# Designing a nanobody against a helical face of a WXG100 protein

The binder covers a long helical surface on a WXG100 family type VII secretion target from Verrucomicrobiota, where small and nonpolar side chains lie among glutamates and arginines. All structures here are models, and computation rather than experiment decides whether an edit strengthens binding, weakens it or leaves it alone.

Target sequence: MSLAGQRSRIVGLTRELASHWERTRESWRDAQAQEFERKYLEEIHSGVSAAIAAMDQIDKQISKLRNDCG

Starting nanobody: QVQLQESGGGLVQAGGSLRLSCAASEHTRRFYYMGWFRQAPGKEREFVAAIFTSSGRTYYADSVKGRFTISRDNAKRTQYLQMSSLKPEDTAVYYCAAVKTFGLLFLSEGYDYWGQGTQVTVSS

Numbering is sequential along each chain, with no antibody scheme. Edited residues always belong to the binder. Each step is built on and compared with the baseline, the best design so far.

## The CDR3 loop and the CDR2 edge

Step 1 changes leucine 104 to phenylalanine and phenylalanine 106 to tyrosine, and predicted affinity is lower. In the baseline, these CDR3 residues rest against the target's Val11 and its Ser49 and Ala50, respectively. Such small partners may not suit extra bulk, but the variant cannot be placed reliably.

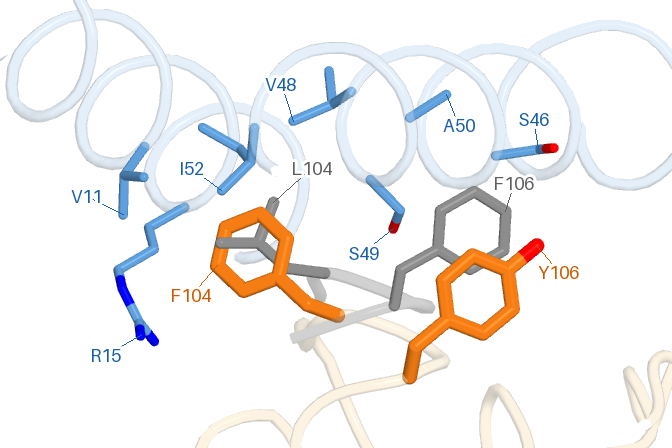
Leucine 104 to phenylalanine and phenylalanine 106 to tyrosine near target Val11, Ser49 and Ala50, with old side chains gray, new ones orange and target residues blue. The close-ups each come from a single predicted structure, whose polar contacts are dashed; the text goes by what most predictions agree on, which may be fewer bonds.

Step 2, arginine 57 to serine with glutamate 109 to aspartate, is expected to give a weaker binder. Arg57 in CDR2 forms salt bridges with target Glu42 and Glu43, and Glu109 in CDR3 with target Arg7. Losing one charge and shortening the other's reach could cost these pairings, though the new pose is uncertain.

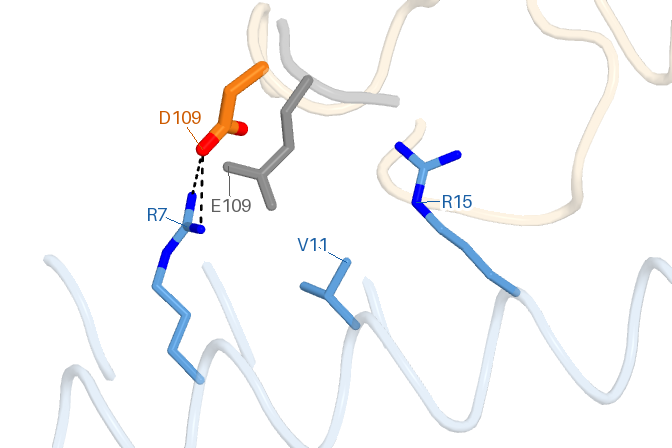
Glutamate 109 to aspartate near target Arg7, Val11 and Arg15.

Step 3 combines phenylalanine 52 to tryptophan, serine 54 to threonine, phenylalanine 102 to threonine and phenylalanine 106 to arginine. Predicted affinity drops. Phe52 lies against target Glu42 and His45, while Phe102 nestles among target Thr14, Leu17, Ala18, Leu41, Ile44 and His45. No dependable pose emerges to show which edit matters.

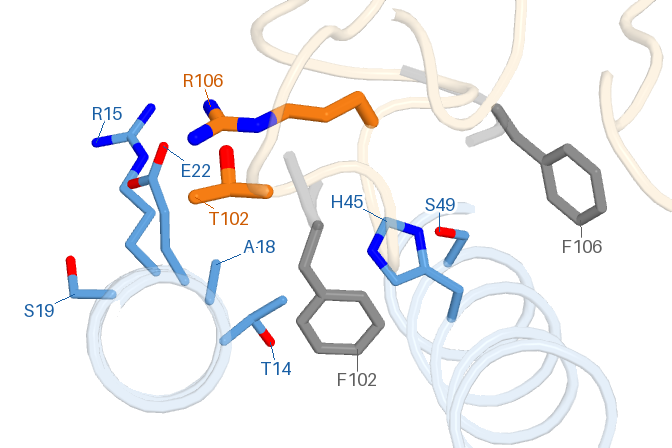
Phenylalanine 102 to threonine and phenylalanine 106 to arginine, overlaid on the earlier pose near target Ala18, His45 and Ser49.

Step 4 makes phenylalanine 52 to glutamine, serine 54 to tryptophan, phenylalanine 102 to serine and glutamate 109 to aspartate. Predicted affinity is about unchanged, and the baseline stays. The old contacts don't explain why losing two packed rings is tolerated, and the variant's placement is unreliable.

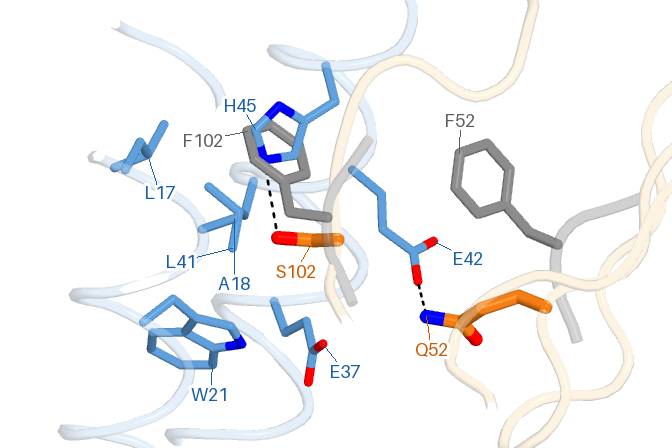
Phenylalanine 102 to serine and phenylalanine 52 to glutamine near target Leu41, Glu42 and His45.

## The aromatic positions and their neighbors

Step 5 brings tyrosine 32 to asparagine, phenylalanine 52 to tyrosine, lysine 100 to arginine and phenylalanine 102 to tyrosine. This is expected to be a stronger binder, and all four edits enter the baseline. In CDR1, Asn32 trades packing on target Glu37 for hydrogen bonds to target Glu22 and Arg25. Tyr52 adds a hydrogen bond to the backbone of target Glu42, Tyr102 shifts toward target Thr14 and Arg15, and position 100 remains peripheral. Better polar pairing may explain the gain, though no edit is isolated.

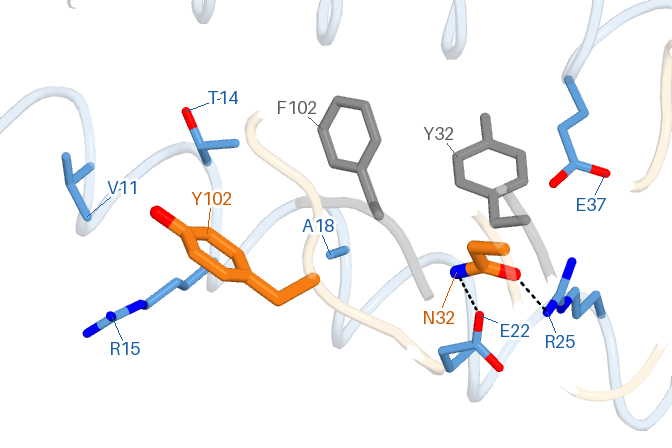
Phenylalanine 102 to tyrosine and tyrosine 32 to asparagine near target Thr14, Arg15, Glu22 and Arg25.

With tyrosine 52 to histidine and tyrosine 102 to asparagine, step 6 has much lower predicted affinity. The smaller side chains may not reach the tyrosines' partners, target Glu42, Thr14 and Arg15, but there is no trustworthy pose to confirm it.

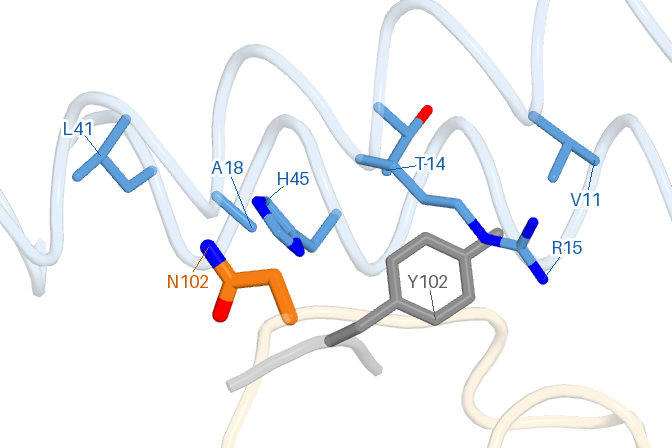
Tyrosine 102 to asparagine, overlaid on the earlier pose near target Thr14 and Arg15.

Step 7, tyrosine 59 to lysine plus leucine 107 to phenylalanine, is expected to be a weaker binder. Tyr59 in CDR2 hydrogen-bonds to and leans on target Ser46, and Leu107 in CDR3 fits against target Ile52 and Ala53. A flexible charge or a wider ring could spoil either fit; the new geometry is unresolved.

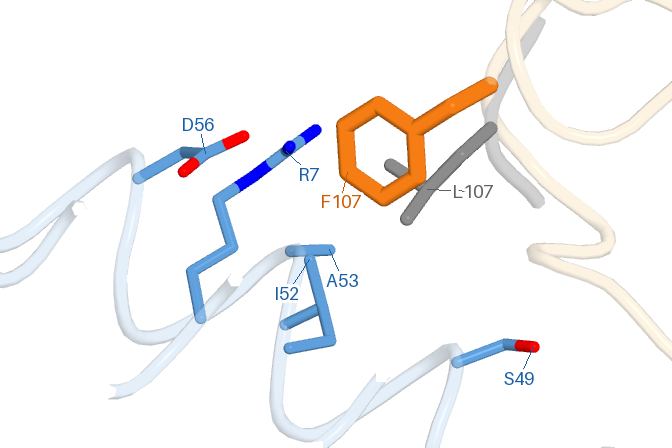
Leucine 107 to phenylalanine near target Ile52 and Ala53.

Step 8 changes tyrosine 102 to tryptophan and glycine 103 to histidine, lowering predicted affinity. The ring at 102 moves to target Trp21, Glu37, Leu41 and His45, and His103 gains hydrogen bonds to target Arg15 and His45. However, binder Arg57 loses its salt bridge to target Glu42 and its bond to the Arg38 backbone, which may outweigh the gains.

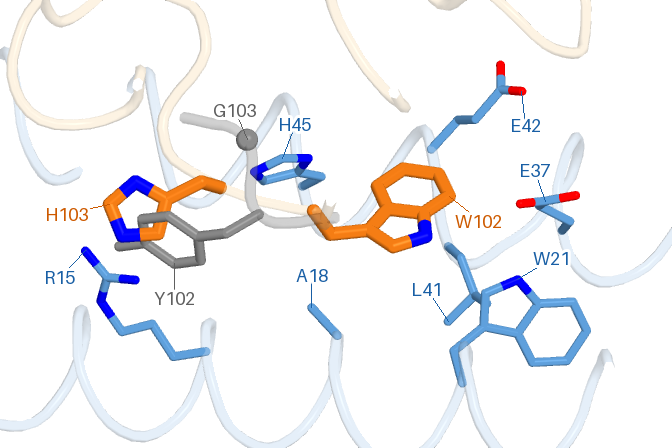
Tyrosine 102 to tryptophan and glycine 103 to histidine near target Arg15, Trp21 and His45.

## CDR1, CDR2 and the surface around target Glu37 and Glu42

Step 9 introduces tyrosine 33 to proline and serine 54 to histidine. Predicted affinity is higher, so both are carried forward. Tyr33 had only grazed target His45, and Pro33 makes no lasting contact. His54 gives up serine's hydrogen bond to target Glu42 to bond with and rest on Glu37, while binder Tyr52 gains a bond to the backbone of target Ser46. Either the new contacts or a stiffer CDR1 could be responsible.

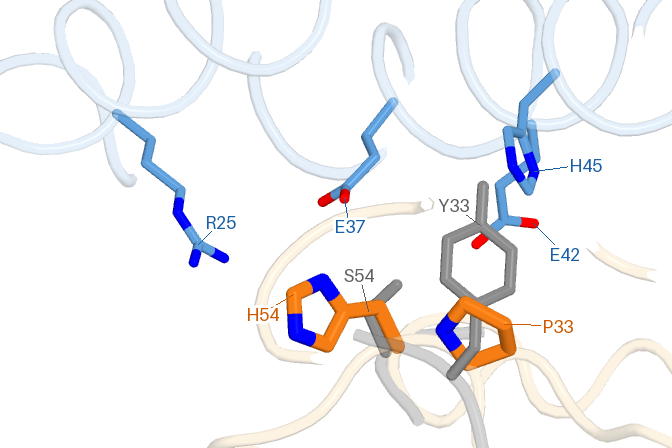
Serine 54 to histidine and tyrosine 33 to proline near target Glu37, Glu42 and His45.

Step 10 combines serine 55 to lysine, arginine 100 to tyrosine, leucine 104 to isoleucine and leucine 107 to phenylalanine. A far weaker binder is expected. The edits put at risk Ser55's hydrogen bond to target Glu42 and the leucines' fit against target Val11, Ile52 and Ala53. Lys55 might also repel target Arg38, although the pose is too uncertain to tell.

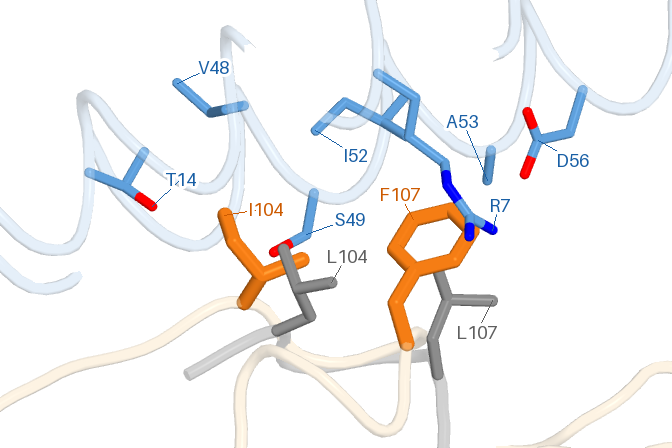
Leucine 104 to isoleucine and leucine 107 to phenylalanine near target Val48, Ile52 and Ala53.

In step 11, arginine 57 to lysine and tyrosine 102 to tryptophan reduce predicted affinity. Lys57 keeps the salt bridge to target Glu43 but not Glu42. Tyr102, by now lying against target Trp21, Glu37, Leu41, Glu42 and His45, also hydrogen-bonds to Glu37; tryptophan keeps the packing without that bond. Arginine's broad charged group and tyrosine's hydroxyl may suit these glutamates better.

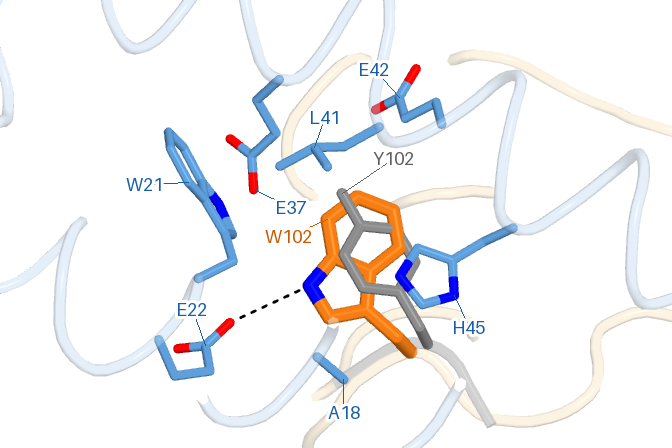
Tyrosine 102 to tryptophan near target Trp21, Glu37 and His45.

Step 12 makes asparagine 32 to tyrosine, tyrosine 52 to phenylalanine, threonine 53 to tryptophan and tyrosine 102 to phenylalanine. Predicted affinity falls sharply. Tyr32 finds new backbone bonds on the target, and Trp53 has no stable partner. Both phenylalanines pack, but the bonds from 52 to the target's Glu42 and Ser46 backbone and from 102 to its Glu37 disappear. The missing hydroxyls are a plausible cause.

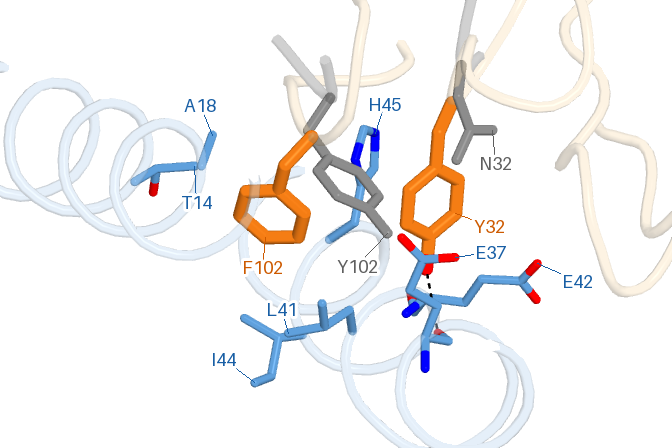
Tyrosine 102 to phenylalanine and asparagine 32 to tyrosine near target Glu37, Leu41 and Glu42.

Step 13, proline 33 to glutamine with serine 55 to glutamate, is expected to be a much weaker binder. Gln33 stays clear of the target. Glu55 gains a salt bridge to target Arg38 but puts a negative charge beside Glu42, where serine had a hydrogen bond, and binder His54 loses target Glu37. Repulsion, or the loss of proline's rigidity, may outweigh the bridge.

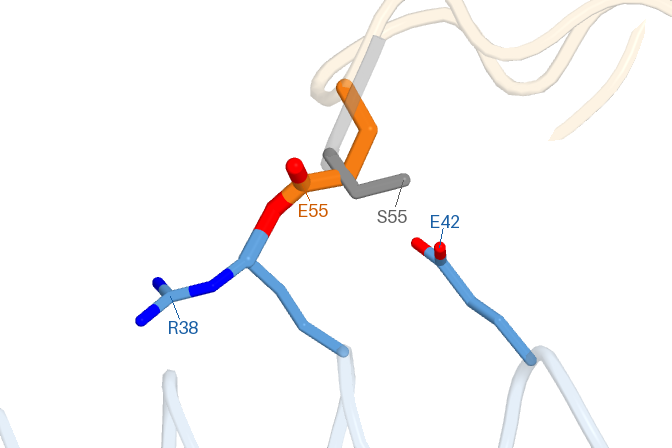
Serine 55 to glutamate near target Arg38 and Glu42.

## The CDR3 leucines and the polar contacts alongside

Step 14 changes tyrosine 52 to phenylalanine, tyrosine 102 to phenylalanine, leucine 104 to isoleucine and leucine 107 to methionine. Predicted affinity is far lower. The same two hydroxyls go as in step 12, and both side chains against target Ile52 change shape. Without a reliable pose, these effects cannot be separated.

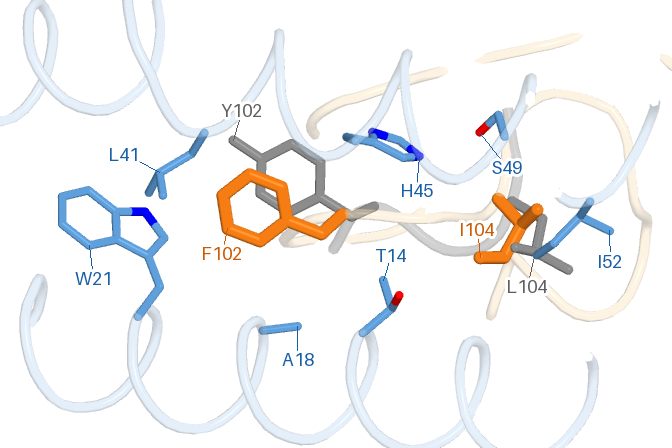
Tyrosine 102 to phenylalanine and leucine 104 to isoleucine near target Trp21, His45 and Ile52.

Histidine 54 to glutamate and leucine 104 to asparagine, in step 15, are expected to make a weaker binder. Glu54 faces target Glu37 with a like charge, and polar Asn104 leaves target Val11 and Ile52 for Ser49. The binder's salt bridges from Arg57 to target Glu42 and Glu109 to target Arg7 also vanish, suggesting disruption across the interface.

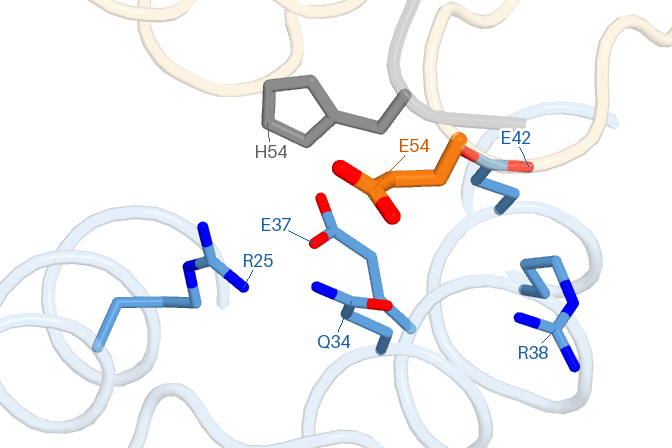
Histidine 54 to glutamate near target Glu37 and Glu42.

Step 16 pairs tyrosine 52 to leucine with arginine 57 to leucine, and predicted affinity is much lower. Leu52 still touches target Glu42 but makes no backbone hydrogen bonds, while Leu57 loses both salt bridges and finds no partner. Purely nonpolar side chains appear ill suited to this acidic patch.

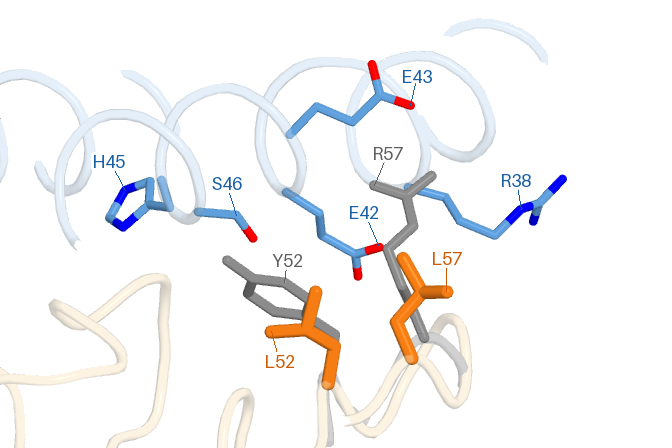
Tyrosine 52 to leucine and arginine 57 to leucine near target Glu42, Glu43 and Ser46.

Step 17 makes asparagine 32 to arginine and histidine 54 to serine. A stronger binder is expected, and this becomes the baseline. Where Asn32 hydrogen-bonded to target Glu37, Arg32 forms salt bridges with both Glu22 and Glu37, despite lying against the target's positive Arg25. Ser54 bonds to target Glu42 again. The bridges may more than repay the backbone bonds that binder Tyr52 loses.

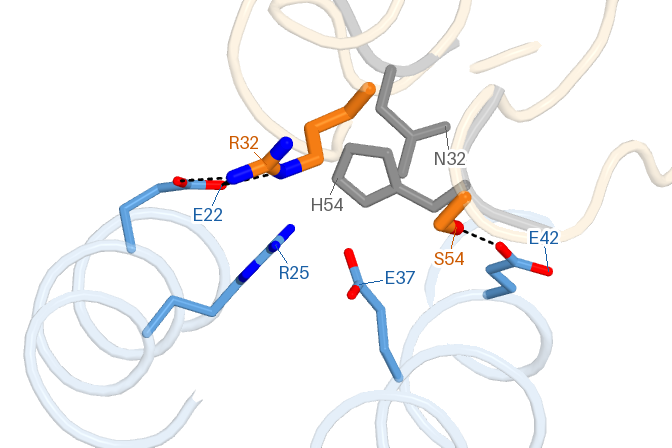
Asparagine 32 to arginine and histidine 54 to serine near target Glu22, Arg25, Glu37 and Glu42.

For step 18, tyrosine 52 to phenylalanine and leucine 105 to aspartate, predicted affinity drops steeply. Tyr52 now only packs on target Glu42, and Leu105 bonds to target Ser49 through its backbone. These contacts don't explain the loss, and the variant's pose is uncertain.

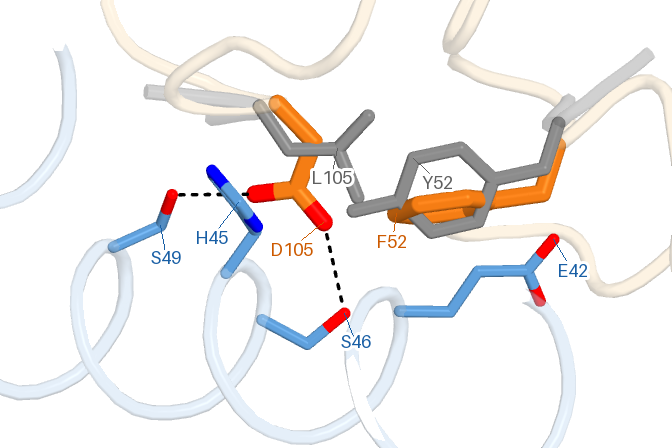
Tyrosine 52 to phenylalanine and leucine 105 to aspartate near target Glu42, Ser46 and Ser49.

Step 19, arginine 32 to histidine with tyrosine 102 to tryptophan, is expected to be a weaker binder. His32 exchanges both salt bridges for a hydrogen bond to target Glu42. Trp102 packs more widely and bonds to target Glu22 and His45 instead of Glu37, while binder Leu104 loses target Val11. The added contacts apparently do not cover the losses.

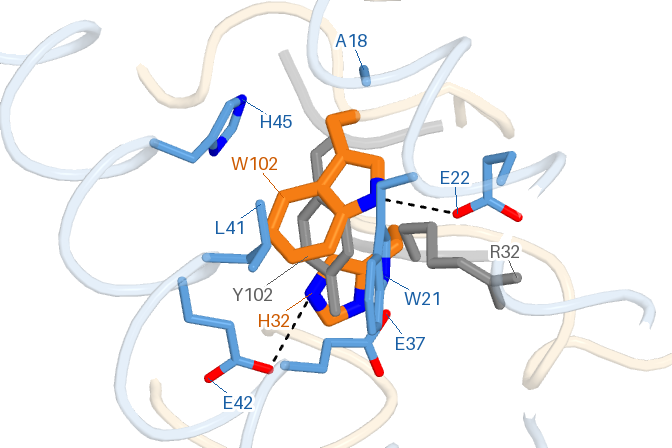
Tyrosine 102 to tryptophan and arginine 32 to histidine near target Trp21, Glu22, Glu37 and Glu42.

## The whole interface

The best design comes from step 17, with a confidently modelled interface and far higher predicted affinity than the start. It retains tyrosine 32 to arginine, tyrosine 33 to proline, phenylalanine 52 to tyrosine, lysine 100 to arginine and phenylalanine 102 to tyrosine.

Final nanobody: QVQLQESGGGLVQAGGSLRLSCAASEHTRRFRPMGWFRQAPGKEREFVAAIYTSSGRTYYADSVKGRFTISRDNAKRTQYLQMSSLKPEDTAVYYCAAVRTYGLLFLSEGYDYWGQGTQVTVSS

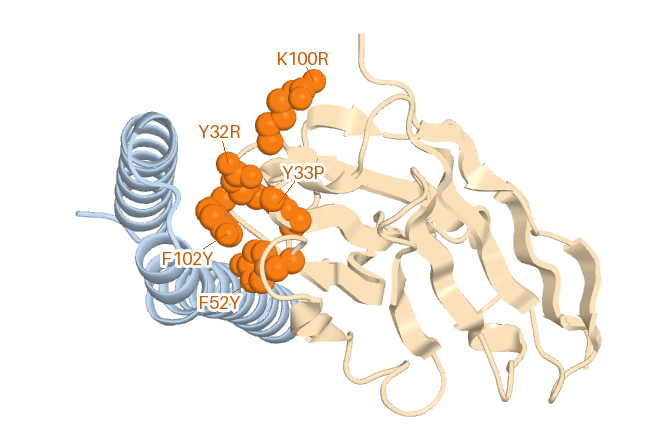
The final complex, with the target pale blue, the binder pale orange and side chains that differ from the start as orange spheres.

Because edits always came in groups, preferences at single positions are inferences. The predictions favor meeting the target's glutamates with positive charges and hydrogen-bond donors: binder Arg32 for Glu22 and Glu37, Arg57 for Glu42 and Glu43, and serines at 54 and 55 for Glu42. They favor tyrosine at 52, against target Glu42, and at 102, where the ring meets target Trp21 and His45 and can bond to Glu37. Pro33 and Arg100 are retained without steady contacts.

Farther along, the models favor keeping binder Leu104 on target Val11, Phe106 on Ser49 and Ala50, Leu107 on Ile52 and Ala53, and Tyr59 on Ser46. Binder Glu109 and framework Glu44 pair with target Arg7 and Lys60, respectively.

The predictions argue against glutamate at 54 or 55, replacing Arg57, removing the tyrosine hydroxyls, and reshaping the CDR3 leucines. Every variant with tryptophan at 102 also has lower predicted affinity despite broad packing, so extra contact area is best avoided when it costs salt bridges.